# Side-chain swaps in a minibinder against a Staphylococcus restriction endonuclease subunit S

The target is restriction endonuclease subunit S from Staphylococcus, or possibly one domain of it.

Target sequence: MTEQINTSELRFPEFSYVWKSTLLGDVSYITKLAGFDMQKVFSQELRFKDENGNDYPDWKLKKLSNIADIVGGGIPSTKKSEYWDDDINWFSPVEIGDKEFVSTSQRKITEKGLEKSSTKMLPIGTVLFTSRAGIGKTAILSKEATTNQGFQSIMPKENDLDSYFLYSMTSILKRNAEKVGAGSTFSEVSRKQMEQIKLLIPILKEQKQIGRLFQIINRKINKQIHKIELLKQRKKGLLQKMFM

Starting binder sequence: DSDEVIEEFKRLAAELDTSDDGEDILFQLLQIAIEEVIRGGSEELFDLLEEFLDSDDDEAFRKKFAELVEFLSR

Computed backbone of the complex, before any changes:
Amino acid sequence: MTEQINTSELRFPEFSYVWKSTLLGDVSYITKLAGFDMQKVFSQELRFKDENGNDYPDWKLKKLSNIADIVGGGIPSTKKSEYWDDDINWFSPVEIGDKEFVSTSQRKITEKGLEKSSTKMLPIGTVLFTSRAGIGKTAILSKEATTNQGFQSIMPKENDLDSYFLYSMTSILKRNAEKVGAGSTFSEVSRKQMEQIKLLIPILKEQKQIGRLFQIINRKINKQIHKIELLKQRKKGLLQKMFM
Amino acid sequence: DSDEVIEEFKRLAAELDTSDDGEDILFQLLQIAIEEVIRGGSEELFDLLEEFLDSDDDEAFRKKFAELVEFLSR
Repeated sequence: MTEQINTSELRFPEFSYVWKSTLLGDVSYITKLAGFDMQKVFSQELRFKDENGNDYPDWKLKKLSNIADIVGGGIPSTKKSEYWDDDINWFSPVEIGDKEFVSTSQRKITEKGLEKSSTKMLPIGTVLFTSRAGIGKTAILSKEATTNQGFQSIMPKENDLDSYFLYSMTSILKRNAEKVGAGSTFSEVSRKQMEQIKLLIPILKEQKQIGRLFQIINRKINKQIHKIELLKQRKKGLLQKMFM
Repeated sequence: DSDEVIEEFKRLAAELDTSDDGEDILFQLLQIAIEEVIRGGSEELFDLLEEFLDSDDDEAFRKKFAELVEFLSR
């Protein structure tokens, strides 16, 4: 005969249910899943097969400059107001690292600002990569943009490199960038240093399968994080009402 | 061995609704499903996994999980 559990039930049963559901697991198991699968895939302990059940070719070591174009940014003169405040995105390093895709920057420049500076228009699918002041933050452009000078942006070559696969390699890319930047007093990575980075990667078709898997997992993680934030706000409001 | 993996999946799935450690069992089941997708699962299995991971509430989650379990049990 089970003992009756004397729970000190809160006045708000939905609060108790929400609290238990949120605390017990959603973030913990999702975090374990993302770390486990990413580690096993990039260590090649687990490898995709093609649609016929056959093994893909072995991963190959590729120089980053052979599979992508590396593009630095720039800053239009801040003394020329006609260079600023129109519709061209212009990212700074503080704006990336939290989301996998970015589309809109805090500051924007004009067409004249673009023409009169060293920054370049980057296409959709470019992987932004911070090259100073926190090396190795990444995001994928979902809209054309430019950047300030704190980036060495990675434009994948069409048949060589998948953008989401590269994004999923952020920690590997960061470590390799830190190695080539070793000995620098200012913790920077130049374009030429980025171009020398070598990555062990599969053929494009396998890259796309890996990217699809991690995108699906990351989408679930982001939904759970958002759900937890909404529940935290609801909990805060209920507690405030209880003590008003 | 694919047969061993599927049998472990079936055993864990039978434990899910009867165990106090449901989250740990769910993690193990999801790990097995992802590994089966990677090792040569069909496009249909990949689509089921995606639908399962996109589930927004407990009812949708359990429904899609049951579909995934049934698919892997064949």

All structures and binding effects described here are computed, and none is measured.

## L26F

The swap L26F is predicted to be neutral, and the starting binder remains the working design. Binder Leu26, in helix 2, has no consistent partner. The larger phenylalanine reaches target Leu23 as the pose shifts, but brings no net advantage.

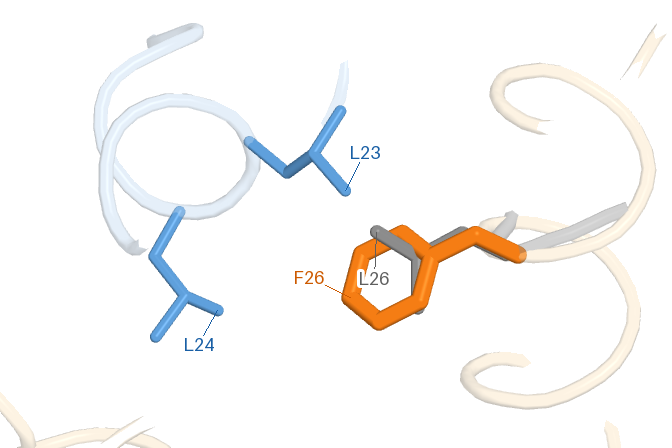
L26F near target Leu23 and Leu24 (blue), with the old side chain gray, the new one orange and the old binder laid onto the new pose. Throughout, dashed lines are the polar contacts of just the one model drawn; the text goes by what most predictions agree on, which may be fewer bonds.

## L26N

L26N leaves computed binding about level, so leucine stays. In a shifted pose, asparagine rests against target Tyr29 and forms a backbone hydrogen bond with it. Binder Glu8 and Leu16 also gain contacts, while binder Ile38 loses its backbone hydrogen bond to target Lys49. These changes may offset each other.

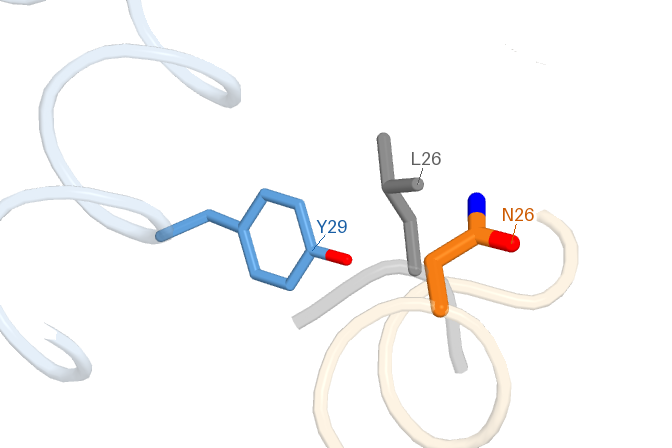
L26N beside target Tyr29.

## R39K and F46V

Together, R39K and F46V bring a large predicted loss. In the working design, binder Arg39 only grazes the target, whereas Phe46 lies against target Phe48, Arg212, Leu213 and Ile216. Valine may be too short to cover this largely nonpolar patch, but the mutant has no reliable pose and neither swap is tested alone.

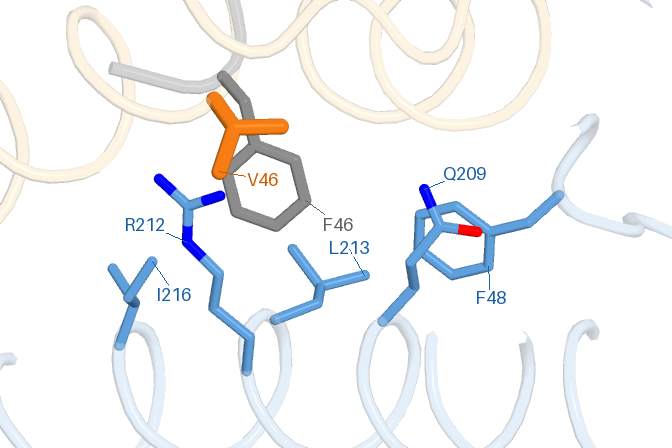
F46V laid onto the earlier pose, with target Phe48, Arg212, Leu213 and Ile216.

## I34S and L53I

With I34S and L53I, computed binding goes up, and this mutant becomes the working design. Binder Ile34 lies against target Leu33, Leu213 and the charged Asp37. Serine trades that packing for a hydrogen bond to Asp37, plausibly a better match for a carboxylate.

At binder position 53, isoleucine exchanges target Ile216 for Ile30, stays against Lys220 and adds a backbone hydrogen bond to it. The pose shifts, bringing binder Phe27 onto target Phe36 and breaking some polar contacts, including the salt bridge from binder Glu35 to target Lys40. Either swap, or both, could supply the gain.

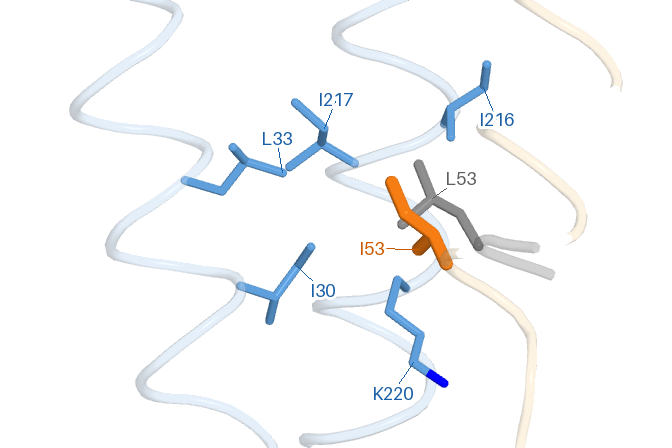
L53I among target Ile30, Leu33, Ile216, Ile217 and Lys220.

## F27Y and R39H

Predicted binding is much weaker with F27Y and R39H, and no dependable pose emerges. Binder Phe27 normally nestles among target Tyr29, Lys32, Leu33 and Phe36. Tyrosine adds a hydroxyl that may be costly to bury there, although histidine at the binder's peripheral position 39 could also contribute.

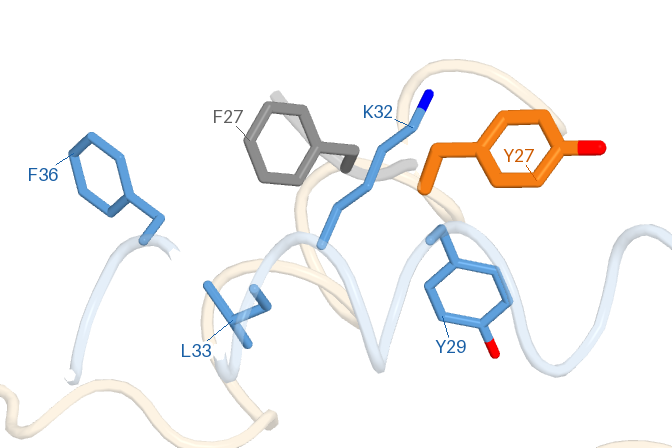
F27Y laid onto the earlier pose, with target Tyr29, Lys32, Leu33 and Phe36.

## E35D and I53F

The pair E35D and I53F is predicted to be strongly deleterious. Binder Glu35 leans on target Leu46, and binder Ile53 fits against target Ile30 and Lys220. Aspartate shortens the reach of the first, and phenylalanine may crowd the second site. Both ideas are tentative, since the mutant cannot be placed with confidence.

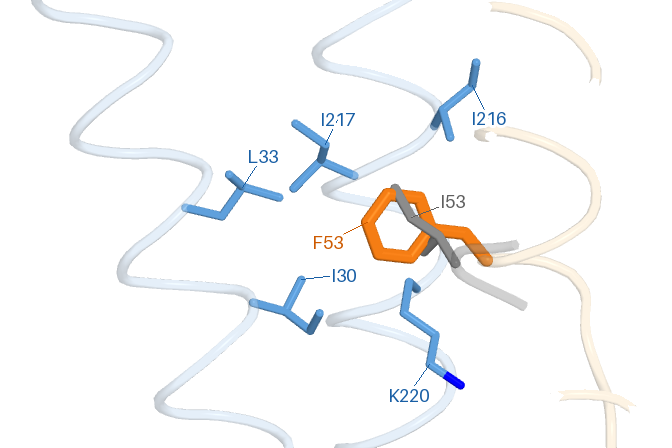
I53F with target Ile30, Leu33, Ile216, Ile217 and Lys220.

## F27A and F46M

Computed binding goes down with F27A and F46M. Alanine retains target Tyr29 but gives up the ring's contacts with Lys32, Leu33 and Phe36. Methionine preserves most of the packing at binder position 46, losing only target Gln209. The missing ring at 27 is the likelier cause, though the pose and its polar contacts also shift.

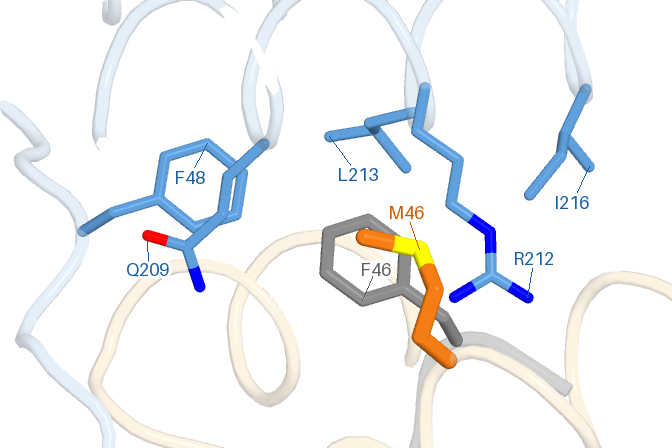
F46M against target Phe48, Gln209, Arg212, Leu213 and Ile216.

## D58P

D58P gives a predicted gain and joins the working design. Neither aspartate nor proline at this position in binder helix 4 has a lasting target contact, so contacts do not explain the result. Proline restricts the backbone and might favor the shifted pose that accompanies it.

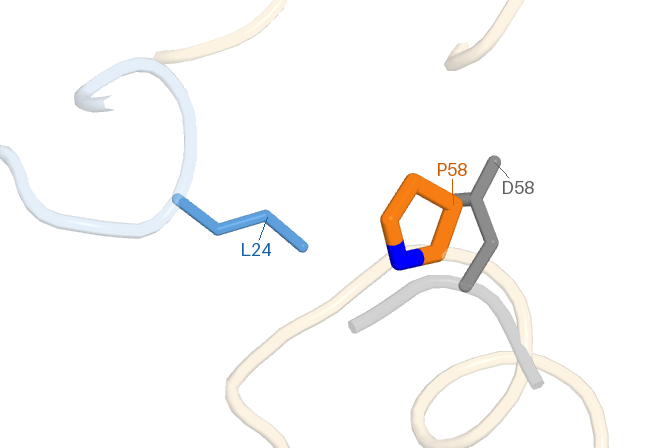
D58P with target Leu24.

## F27I and F46Y

Combining F27I with F46Y sends computed binding sharply down and leaves the pose unresolved. Both phenylalanines cover largely nonpolar surfaces, one around target Leu33 and Phe36, the other around target Phe48 and Leu213. Branched isoleucine may fit the first poorly, and a hydroxyl may be unwelcome at the second.

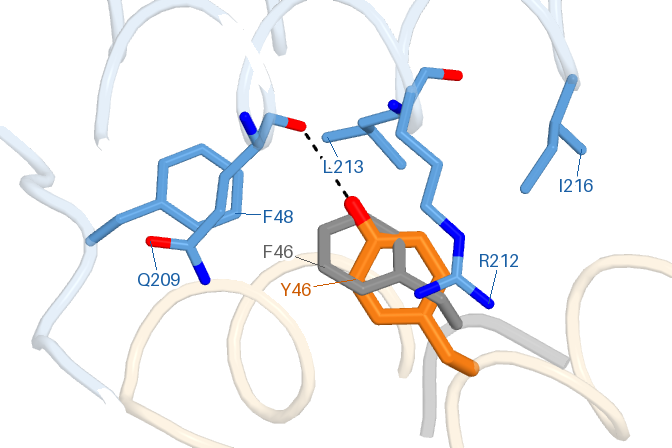
F46Y with target Phe48, Gln209, Arg212, Leu213 and Ile216.

## E23M and L26I

The mutant carrying E23M and L26I shows a large predicted loss. Binder Glu23 sits near the like-charged target Asp26, but hydrogen bonds to target Ser28 and the backbone of Tyr29. Methionine replaces those bonds with packing against Tyr29. Binder Leu26 by now also touches that tyrosine, a contact isoleucine fails to hold. Polar contacts gained elsewhere apparently do not compensate.

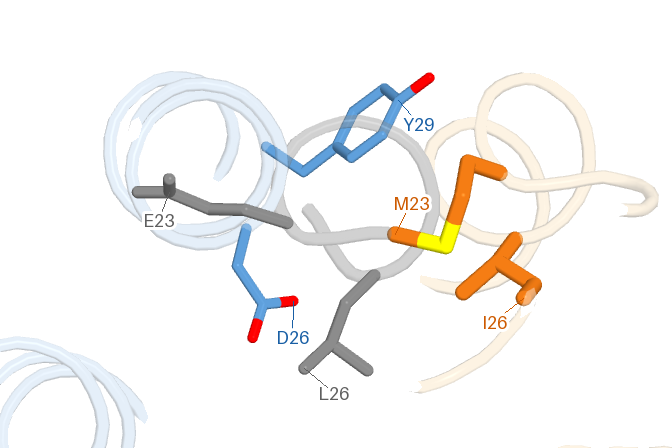
E23M and L26I near target Asp26 and Tyr29, with the old binder laid onto the new pose.

## E23V and I53G

E23V with I53G makes predicted binding far weaker. The binder adopts a different pose, in which Val23 meets target Gln224 and Ile228 in place of glutamate's hydrogen-bond partners. Glycine loses the packing and backbone hydrogen bond at target Lys220, and its flexibility may also loosen binder helix 3.

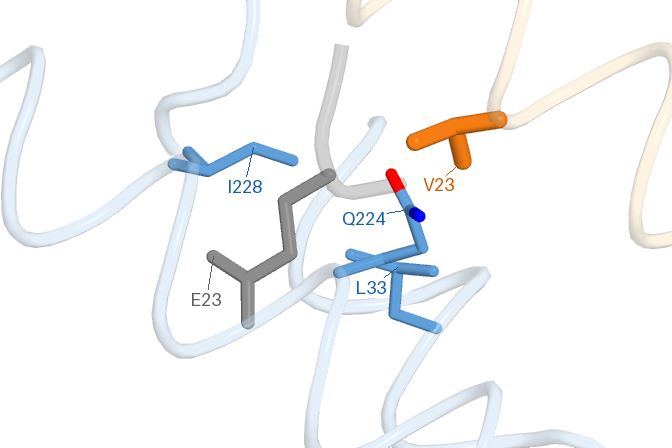
E23V with target Leu33, Gln224 and Ile228, the old binder laid onto the new pose.

## E23R and F46M

The combination of E23R and F46M is predicted to be beneficial, and both swaps enter the working design. Arginine only brushes target Ser28 and Tyr29, but it removes a negative charge near target Asp26, which may relieve repulsion. Methionine keeps target Phe48, Arg212 and Leu213 while exchanging Gln209 for Ile216.

Elsewhere, binder Ser55 gains a backbone hydrogen bond to target Lys220, while binder Phe27 and Asp54 lose target Tyr29 and Lys223, respectively. The gain cannot be assigned to one swap.

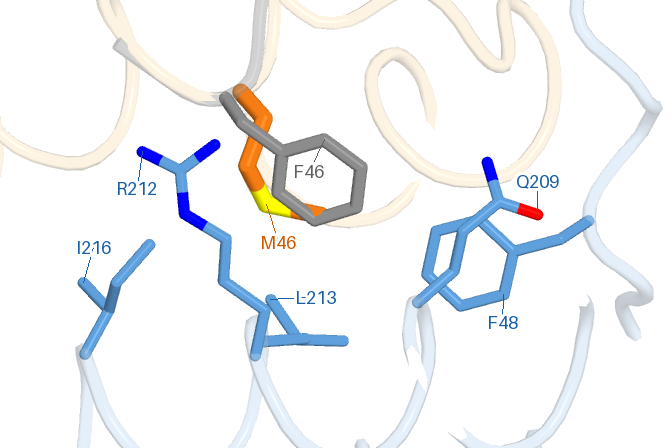
F46M among target Phe48, Gln209, Arg212, Leu213 and Ile216.

## D17K

A large predicted loss follows D17K. Neither side chain at this site in binder helix 1 steadily touches the target, so the charge reversal presumably acts indirectly. As the pose shifts, binder Asp24 loses its salt bridge to target Lys32. Target Tyr29 parts from binder Leu26 and Leu30 and meets binder Arg23 and Asp24 instead.

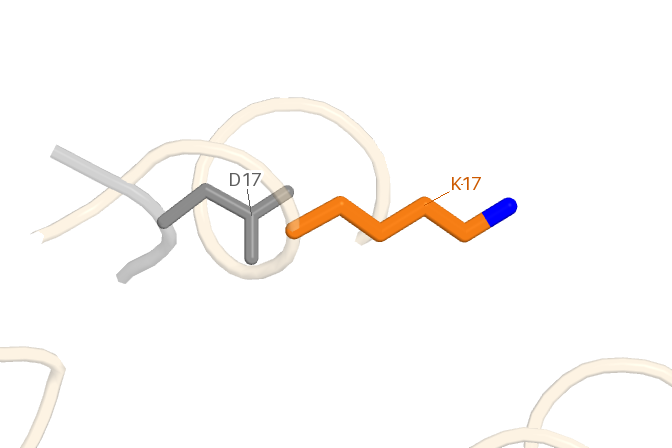
D17K, with no target residue near enough to draw.

## L26R

Computed binding falls steeply with L26R. Arginine forms a salt bridge with target Asp26, replacing leucine's packing against target Tyr29. Although binder Arg23 and Phe27 pick up that tyrosine, binder Asp24, Phe27 and Leu30 lose target Lys32, Phe36 and Tyr29, respectively. The new ion pair seems a poor trade for the surrounding fit.

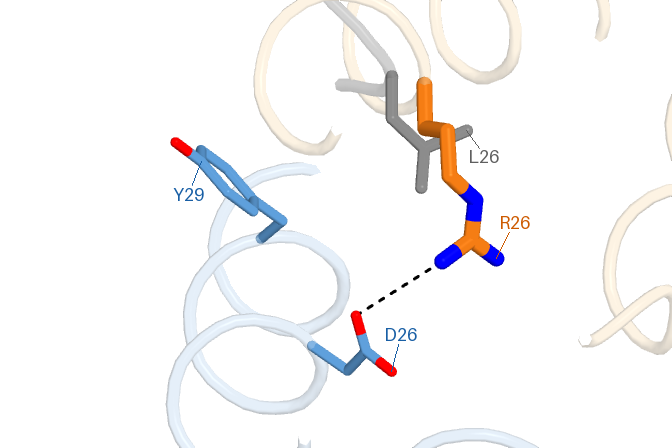
L26R beside target Asp26 and Tyr29.

## R23M

R23M is predicted to be highly deleterious. Arginine makes only glancing contact with target Ser28 and Tyr29, whereas methionine settles against target Gln224 and Ile228 in a different pose. Valine at this position finds the same partners, suggesting that a nonpolar residue here can favor another arrangement.

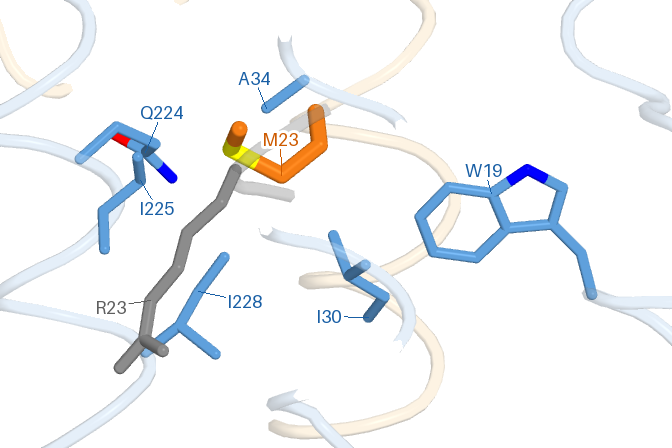
R23M with target residues including Gln224 and Ile228, the old binder laid onto the new pose.

## D17K and R39K

Predicted binding is weaker with D17K and R39K. Binder position 17, previously unengaged, now touches target Glu14, while binder Lys39 skims target Lys49 much as arginine does. The loss is milder than with D17K alone, and these contacts do not readily explain it.

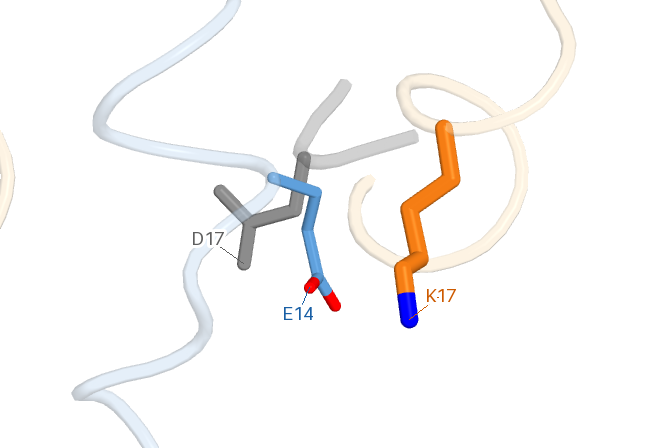
D17K near target Glu14, with the old binder laid onto the new pose.

## F27E and R39K

F27E and R39K produce a large predicted loss, with no trustworthy pose. Binder Phe27 covers target Lys32, Leu33 and Phe36. Glutamate could in principle pair with the lysine, but would put a charge against the other two. That mismatch is a plausible cause, though R39K may share the cost.

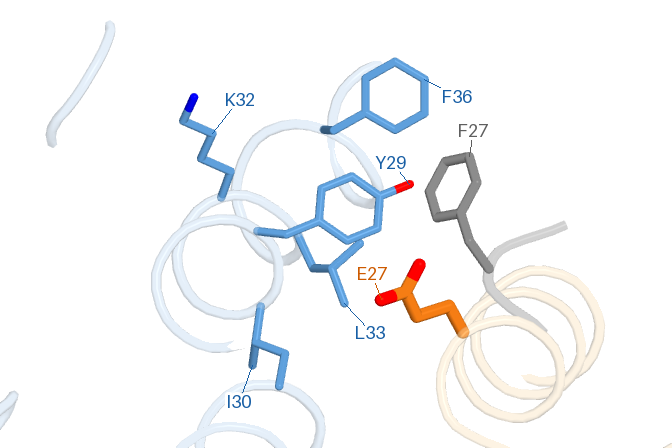
F27E with target Tyr29, Ile30, Lys32, Leu33 and Phe36.

## The final design

The best design carries E23R, I34S, F46M, L53I and D58P. Its predicted binding is much stronger than that of the starting binder, and its interface is modelled with confidence.

Final binder sequence: DSDEVIEEFKRLAAELDTSDDGRDILFQLLQIASEEVIRGGSEELMDLLEEFIDSDDPEAFRKKFAELVEFLSR

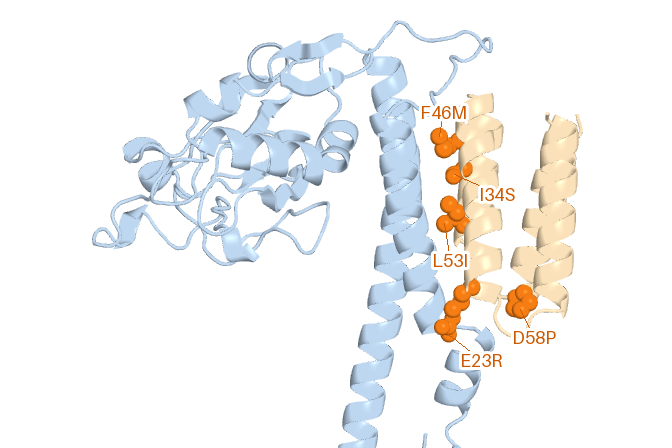
The final complex, with the target pale blue, the binder pale orange and side chains that differ from the start as orange spheres.

## What this target wants from a binder

The predictions favor a nonpolar face built from binder helices 2 and 3. Binder Leu26, Phe27 and Leu30 cover the target helix bearing Tyr29, Leu33 and Phe36. Binder Ile38 and Met46 share target Phe48 and Leu213, and binder Ile53 meets target Ile216 and Lys220. Position 46 accommodates methionine or phenylalanine. Every mutant replacing Phe27 fares worse, although each carries a second swap.

Around this face, the models favor complementary polar groups. Binder Ser34 hydrogen bonds to target Asp37, and binder Asp24 pairs with target Lys32. The binder's acidic Asp47, Glu50, Asp54 and Asp56 face the target's basic Arg212, Arg219, Lys220, Lys223 and Lys227, though no swap tests these acids. With little or no direct contact, binder Asp17, Arg23 and Pro58 are also preferred.

The predictions argue against lysine at binder position 17, nonpolar residues at 23 and arginine at 26. Less certainly, because the evidence comes from paired swaps, they disfavor valine or tyrosine at 46, glycine or phenylalanine at 53, aspartate at 35 and replacement of Arg39.